Target, a transcriptional repressor from Opitutae (possibly a single domain of it): MIAATHSNHPIATVAAATPRTSPLQEARACIRQAKMRITKPRIAIIESLLQHKGPISIERIHHDVGAAVCDLVTVYRCLAAFETLNIVRRSYSHNGTCLYELSLGRDRHYHIVCKACGETERLDYSPVEGVERMLQDRGYTQISHVIEFFGVCAACQKTSSRAHGIKTGKSKRLIVATPSH

Starting antibody Fv: VH: EVQLVESGPALVKPTQTLTLTCSFSGFSLDVPGMGVSWIRQPPGKALEWLALIDYMDEEDYITYSSSLKTRLTISKDTSKSQVVLTMTNMDPVDTATYYCARVPPTEYDDEIYFDLWGRGTLVTVSS VL: QPVLTQPPSASGTPGQRVTISCSGSSSNIGSSDVSWYQQVPGTAPKLLIYGNNQRPSGVPDRFSGSKSATSASLAISGLQSEDEADYYCAAYDMDLNEDSVFGGGTKLTVL

This is the structural model for those sequences.
């Protein structure tokens, strides 16, 4: 099964745009192709999603965008439209909170969310390529999936002592560099 | 001088197709972000937006009033400095003065405004 | 059935200040710019205000616009008899419909 795929590394992505186009330019093109206009809220939401390495909540997006640009209801409505158009993808934290990230022409990135601090880390590996090919061989089309990873990051493992009443960490950056075999 | 002039039939029968032409001068639709919009006004009633065509990122972008979009087609001919609106299946409630108006280029599309208007053309739909 | 709500009429005496309101929603006025148009009966509309508060060349500075939350306001100071006209607000609606929308209009009478 695993040997029939080349999901070892790197992830083979099928990008809709050339590598010379910035992610912001790709998002603008997707909006235009959908016959939508380039508005301040739409661009501000895209810019917020670009600031983060993984999916984020609607509340975080609205905080980044700012109330002067639009209200929270508008952020929700924009994300719903972007999801319908495959500009963004919805995912969930382990406690059920809706999260969003740019998907721009099927960027198939996966994430791990720390159960303790909530920080997310992007994974550059595709765990599903072999399964999708098998389903295609069985005649399925328009295949989609939802896969989320949850765990406890190294920083939270070090600070999980009950002697001090450990709280979930603030916005600490996760260290991605060393997979532990 | 910058000008927009509407032309088309003054009288249309119910079910017929209306074709209106906006002839403009003093500006070009080849300018990125420049657009032309159609707006109508039934006698004694409010303005109602119909359609917009502009030129963004080397493509024409077209939007239609959501309530009328199945009946509307807008196109442009930059070599003739014209924008054409077609509206199918005309009904007496479509009797109105039809205006074309310029939409100047802006950084964001939520800055849309109509800076120059034609004089309008009255279209009466009656049998 | 206008998406933006304006009072149907307003009045004032010469020299006074009059305001005209325009009430919308988060998908239009709350997230996009407002423009205002003056229409003398029997004529085409004329741009009066764009970008919420900007005057094009040739519009007197006694016309001013403002916006707060989901509402906009046009103010006319030093009211003159030639200000008697219909006034319309307009905004882009960012809902999936992507419409530009107008208010129902306000007939201003100068007494």
């Amino acid at each position: 099964m695993i040997a029939a795929t080349h999901s070892n590394h790197p992830i083979a992505t099928v990008a809709a745009a050339t590598p010379r186009t910035s992610p912001l330019q790709e998002a603008r093109a997707c909006i235009r192709q959908a016959k939508m206009r380039i508005t301040k809220p739409r661009i501000a939401i895209i810019e917020s999603l670009l600031q983060h390495k993984g999916p984020i909540s609607i509340e975080r997006i609205h905080h980044d965008v700012g109330a002067a640009v639009c209200d929270l209801v508008t952020v929700y409505r924009c994300l719903a439209a972007f999801e319908t158009l495959n500009i963004v993808r919805r995912s969930y934290s382990h406690n059920g909170t809706c999260l969003y990230e740019l998907s721009l022409g099927r960027d198939r990135h996966y994430h791990i969310v720390c159960k303790a601090c909530g920080e997310t880390e992007r994974l550059d590996y595709s765990p599903v390529e072999g399964v999708e090919r098998m389903l295609q061989d069985r005649g399925y089309t328009q295949i989609s999936h939802v896969i989320e990873f949850f765990g406890v990051c190294a920083a939270c493992q070090k600070t999980s002592s009950r002697a001090h009443g450990i709280k979930t960490g603030k916005s600490k950056r996760l260290i991605v560099a060393t997979p532990s075999h | 001088e910058v000008q927009l002039v509407e032309s088309g039939p003054a009288l249309v029968k119910p079910t017929q197709t209306l074709t209106l032409t906006c002839s403009f001068s003093g500006f070009s639709l080849d300018v990125p972000g420049m657009g032309v919009s159609w707006i109508r006004q039934p006698p004694g009633k409010a303005l109602e937006w119909l359609a917009l065509i502009d030129y963004m990122d080397e493509e024409d972008y077209i939007t239609y009033s959501s309530s009328l979009k199945t009946r509307l087609t807008i196109s442009k001919d930059t070599s003739k400095s014209q924008v054409v609106l077609t509206m199918t299946n005309m009904d007496p409630v479509d009797t109105a003065t039809y205006y074309c108006a310029r939409v100047p280029p802006t950084e964001y599309d939520d800055e849309i405004y109509f800076d120059l208007w034609g004089r309008g053309t009255l279209v009466t739909v009656s049998s | 059935q206008p998406v933006l709500t304006q009072p149907p009429s307003a009045s004032g005496t010469p020299g006074q200040r009059v305001t005209i309101s325009c009430s919308g929603s988060s998908s239009n006025i709350g997230s996009s710019d407002v423009s205002w148009y003056q229409q003398v009966p029997g004529t085409a509309p004329k741009l009066l205000i764009y970008g919420n508060n900007q005057r094009p060349s040739g519009v007197p500075d006694r016309f001013s616009g403002s916006k707060s939350a989901t509402s906009a306001s046009l103010a006319i100071s030093g009211l003159q008899s030639e200000d008697e006209a219909d006034y319309y607000c307009a905004a882009y609606d960012m809902d999936l419909n992507e419409d530009s929308v107008f208010g129902g209009g306000t007939k201003l009478t100068v007494l």

The site centred on the target loop from K35 to T39 and neighbouring helical residues, among them the basic R32, K40 and R42. In the starting design, CDR-H2 lay against R32 and R37, CDR-H3 ran along R37 to K40, and the light chain reached K40, R42 and T74. Antibody residues carry H: or L: and are numbered sequentially along each chain; target residues have no prefix. All structures and binding effects are model predictions, and experiments might show otherwise.

Round 1 introduced H:I112L in CDR-H3, where the isoleucine only grazed R37. The predicted effect was positive, and the variant became the incumbent. Leucine made no lasting target contact, and the salt bridge from H:D57 to R32 disappeared, so the contacts did not explain the gain.

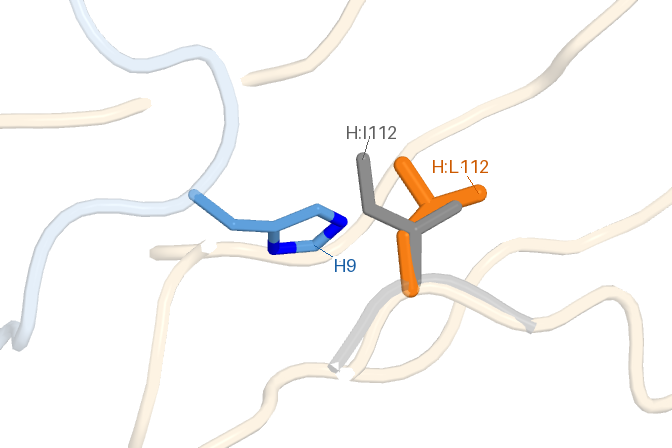
H:I112L near H9, with the old binder laid onto the new pose, the old side chain gray, the new one orange and target residues blue. Each close-up shows one of several predicted models, with close polar atoms joined by dashes; some don't hold up in repeat predictions, and the text doesn't count them.

In round 2, L:D33R replaced a CDR-L1 aspartate that rested against K40 and formed a salt bridge with it. The variant was far inferior by the score and was dropped. It could not be placed reliably on the target, probably because a long, positive side chain now faced the lysine.

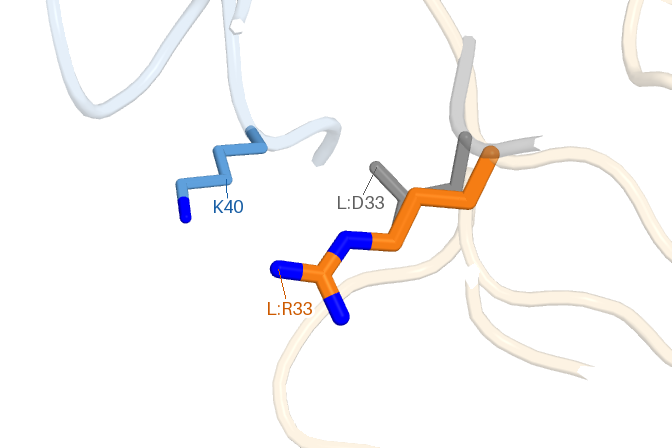
L:D33R with K40.

Round 3 tested H:E111Y, at a CDR-H3 glutamate that also packed and paired with K40. This was predicted to be deleterious, and the glutamate stayed. No dependable binding geometry emerged. Tyrosine could not supply the counter-charge, and its ring may have been hard to accommodate.

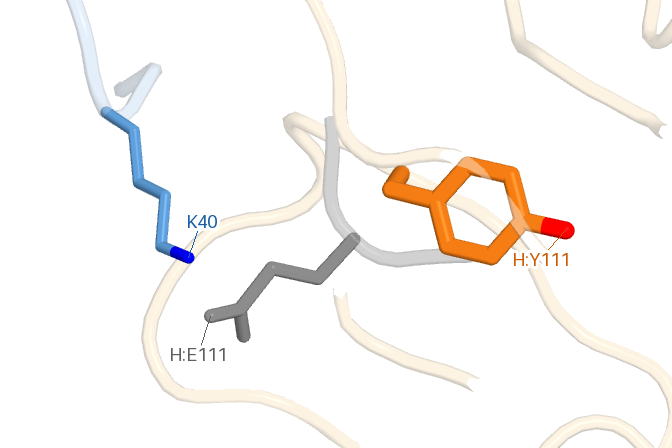
H:E111Y beside K40, with the variant laid onto the earlier pose.

Round 4 combined H:Y61S/L:Y92W. The CDR-H2 tyrosine had only brushed N8, while the CDR-L3 tyrosine packed against R37 and hydrogen-bonded to it. The pair was predicted to be neutral and was not retained. In a shifted pose, H:S61 hydrogen-bonded to R37, L:W92 lay against R37 and T39, and L:E98 gained packing on R37. The new contacts may simply have offset the lost hydrogen bond.

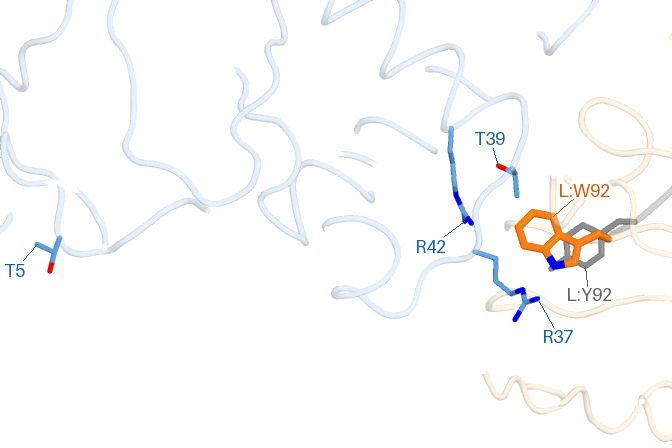
L:Y92W with R37, T39 and R42.

The mutation in round 5, H:Y108G, removed a CDR-H3 ring that covered I38, T39, K40 and I43. By the score it was inferior to the incumbent, which stood. Its placement on the target was uncertain. Glycine offered nothing to cover this partly nonpolar patch and may also have loosened the loop.

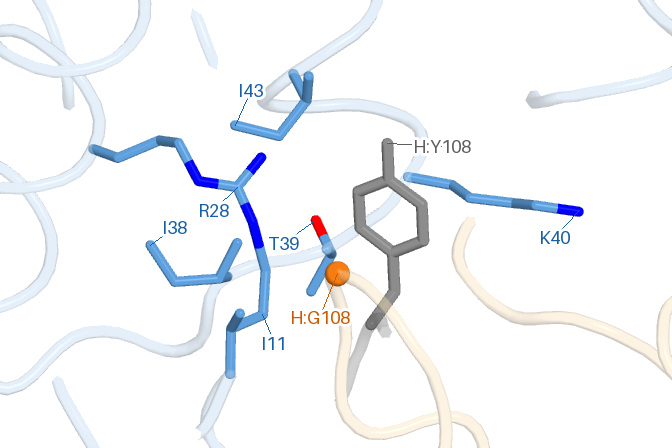
H:Y108G near I38, T39, K40 and I43, with the variant laid onto the earlier pose.

Round 6 made H:D109Q in CDR-H3. The aspartate had hydrogen-bonded to S7, packed on H9, R37 and I38, and formed hydrogen bonds with the I38 backbone, including through its own main chain. The mutation was predicted to be beneficial and was carried forward. Glutamine kept the R37 packing and the bonds to I38 but left S7 and H9. The pose shifted, and CDR-H2 gained salt bridges from H:D57 to R28 and R32 and from H:E59 to R32. A neutral amide apparently preserved the backbone anchor while letting other acidic residues reach the arginines.

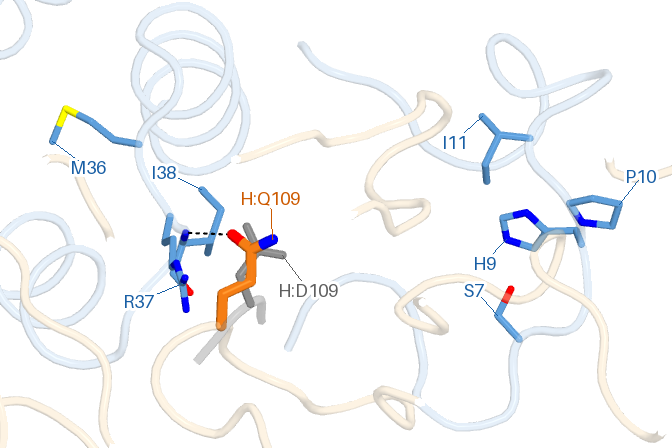
H:D109Q with S7, H9, R37 and I38.

Round 7 paired H:D54Q/H:M56I in CDR-H2. In the incumbent, the aspartate had no persistent target contact and the methionine rested on I38. The variant proved superior by the score and became the new incumbent. H:Q54 remained unengaged, H:I56 packed on R32, and H:Q109 regained packing on I38. Contacts from H:Y108 to I38 and from L:M94 to C78 were lost, as was the L:D33 salt bridge to K40. Isoleucine may have suited the aliphatic stem of R32, but neither mutation was tested alone. That the K40 bridge could be spared suggested that round 2 had suffered more from adding arginine than from losing aspartate.

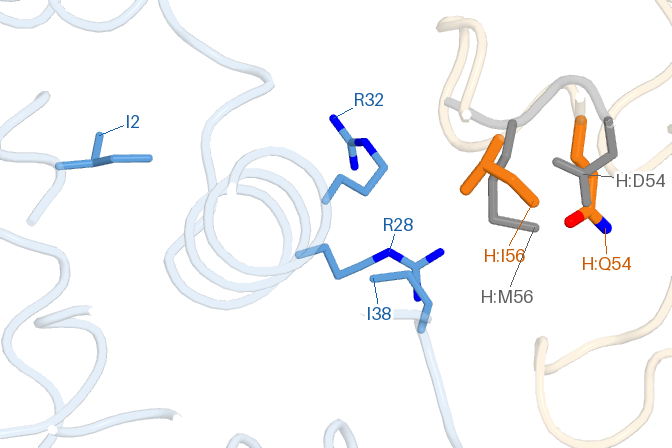
H:D54Q/H:M56I with R28, R32 and I38.

In round 8, L:S27Y/L:Y92W altered a CDR-L1 serine at the fringe of R77 and the tyrosine that now packed on R37 and T39 and hydrogen-bonded to R42. The score hardly moved, and the incumbent was kept. L:Y27 packed on V73 and R77 and hydrogen-bonded to R77, while L:S26 lost its own bond to that arginine. L:W92 preserved the packing but not the R42 bond. The larger rings seemed to trade contacts without net benefit.

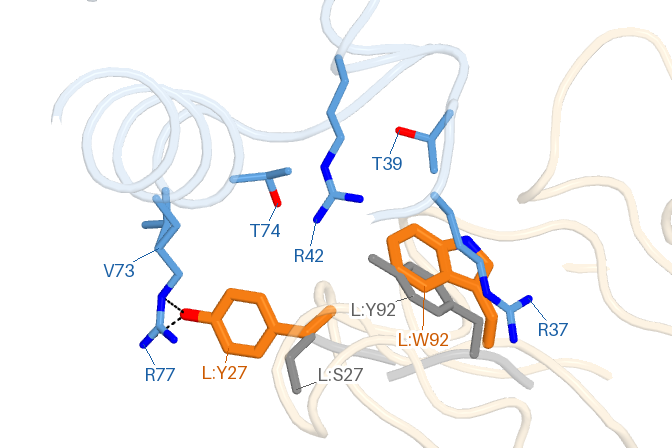
L:S27Y/L:Y92W with R37, T39, R42, V73 and R77.

Round 9 tested H:Y108R/L:D99N. The tyrosine lay across T39, K40 and I43, whereas the CDR-L3 aspartate made only marginal contact with R37. The predicted effect was strongly negative, and both mutations were discarded. The variant had no well-defined position on the target. Each change made the antibody more positive against a basic site, a plausible cause alongside loss of the ring, although their shares could not be separated.

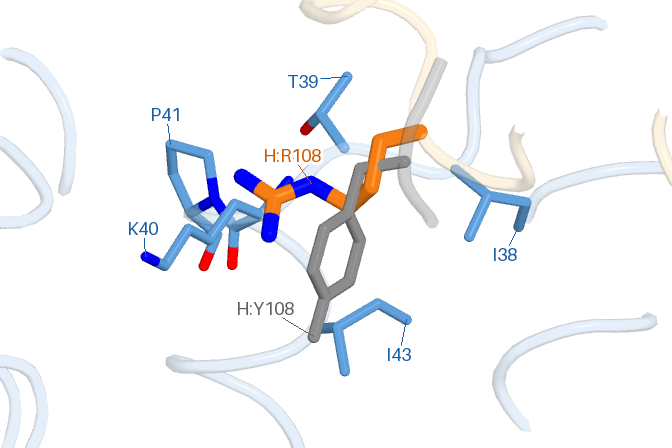
H:Y108R near T39, K40 and I43, with the variant laid onto the earlier pose.

Round 10 brought H:D110V, at a CDR-H3 aspartate that packed on T39 and hydrogen-bonded to the K40 backbone. It was predicted to be highly deleterious and was rejected. No trustworthy complex was obtained. A valine side chain cannot accept a hydrogen bond, so it would probably have left that backbone site without a partner.

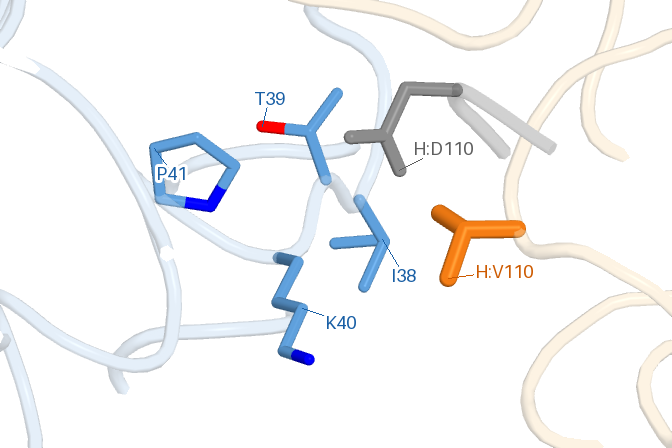
H:D110V near T39 and K40, with the variant laid onto the earlier pose.

In round 11, H:E58D shortened a CDR-H2 glutamate that scarcely reached R20. The predicted effect was negligible, and the incumbent remained. Aspartate kept the charge but held no contact with the target, consistent with a peripheral position.

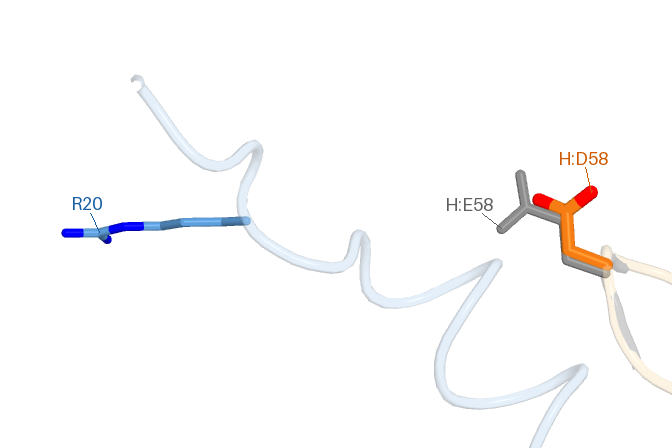
H:E58D with R20.

Round 12 combined H:Y108P/L:E98D. Besides the tyrosine over T39, K40 and I43, this changed a CDR-L3 glutamate that packed on M36, made backbone hydrogen bonds with R37 and formed a salt bridge with R42. The variant scored as far inferior and was set aside. It adopted a different pose, with H:P108 against A81, T84 and L85 and L:D98 paired with R32. Proline may have distorted CDR-H3, or the shorter acid may have fallen short of R42; either could have undone the original arrangement.

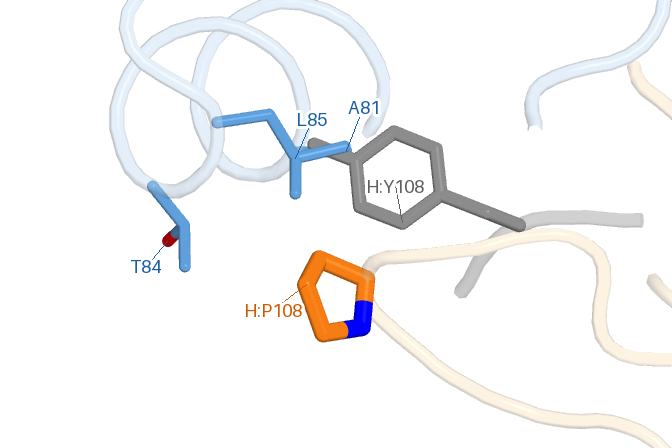
H:Y108P with A81, T84 and L85, the old binder laid onto the new pose.

Round 13 made H:E58V/L:E98L, replacing the glutamate near R20 and the one engaging M36, R37 and R42. A large negative effect was predicted, so the incumbent held. H:V58 had no stable contact, and L:L98 kept only a main-chain hydrogen bond to R37. As the pose shifted, H:Y61 lost its bond to the K35 backbone and L:S26 its bond to R77. Loss of the R42 salt bridge was the likelier cause, though removing negative charge at H:E58 may have contributed.

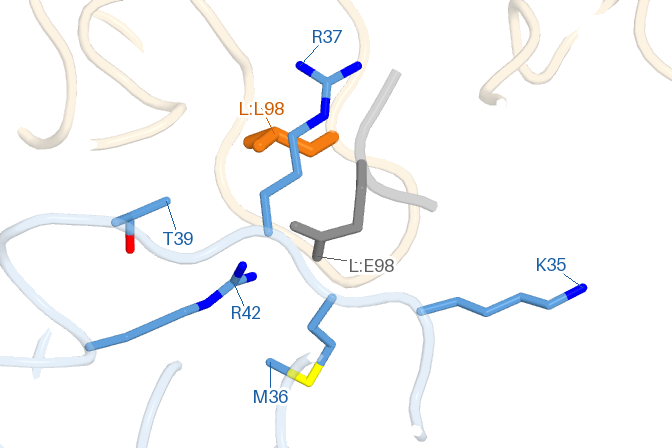
H:E58V/L:E98L, showing the light-chain change with K35, M36, R37 and R42.

With H:D110M, round 14 returned to the aspartate that met T39 and the K40 backbone. This variant was much inferior by the score and was not kept. Its binding mode again could not be established. A long, flexible hydrophobic residue fared as poorly as a short, branched one, which pointed to a need for the carboxylate's hydrogen bonding or charge.

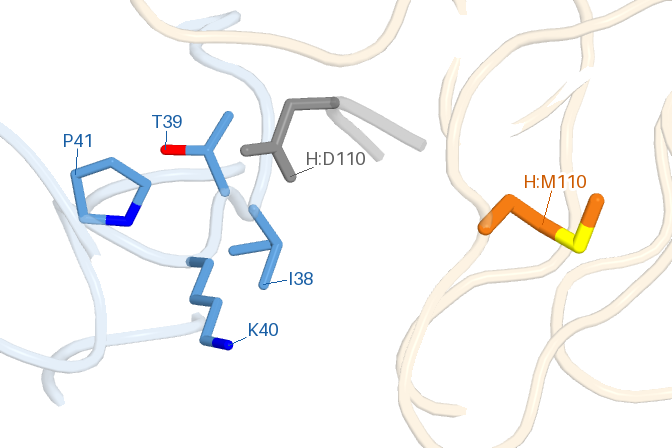
H:D110M near T39 and K40, with the variant laid onto the earlier pose.

Round 15 introduced L:S31G at a CDR-L1 serine in glancing contact with T74. The mutation was predicted to be neutral and was not adopted. Glycine made no sustained contact, suggesting that the hydroxyl had contributed little.

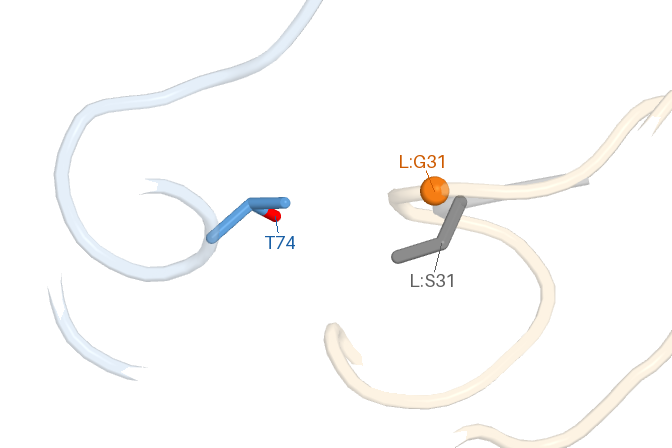
L:S31G with T74.

The best design overall was the round 7 incumbent, carrying H:D54Q/H:M56I/H:D109Q/H:I112L. It was far superior to the start by the score, although its predicted interface was only moderately confident.

Final sequence: VH: EVQLVESGPALVKPTQTLTLTCSFSGFSLDVPGMGVSWIRQPPGKALEWLALIQYIDEEDYITYSSSLKTRLTISKDTSKSQVVLTMTNMDPVDTATYYCARVPPTEYQDELYFDLWGRGTLVTVSS VL: QPVLTQPPSASGTPGQRVTISCSGSSSNIGSSDVSWYQQVPGTAPKLLIYGNNQRPSGVPDRFSGSKSATSASLAISGLQSEDEADYYCAAYDMDLNEDSVFGGGTKLTVL

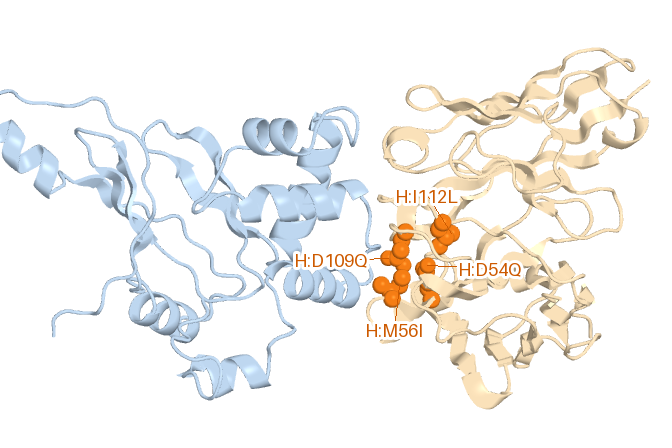
The final complex, with the target pale blue, the binder pale orange and side chains that differ from the start as orange spheres.

Taken together, the predictions favored a binder that gripped the backbone from K35 to K40 and met the surrounding arginines with acids. CDR-H3 supplied the core: an aromatic ring at H:Y108 over T39, K40 and I43, a neutral amide at H:Q109 bonding to the I38 backbone, and a carboxylate at H:D110 for the K40 backbone. Around it, H:D57 paired with R28 and R32, H:E59 with R32, L:D95 with R77, and L:E98 with R42, although the case for a long acid at L:E98 rested on double mutations. H:I56 packed on R32, and the rings of H:Y61 and L:Y92 lay against R37.

The predictions disfavored added positive charge near K40, hydrophobic replacements for H:D110, tyrosine in place of H:E111, and every tested variant lacking H:Y108 or L:E98. Conservative or small changes at the peripheral H:E58 and L:S31 made little predicted difference, as did the pairs containing L:Y92W.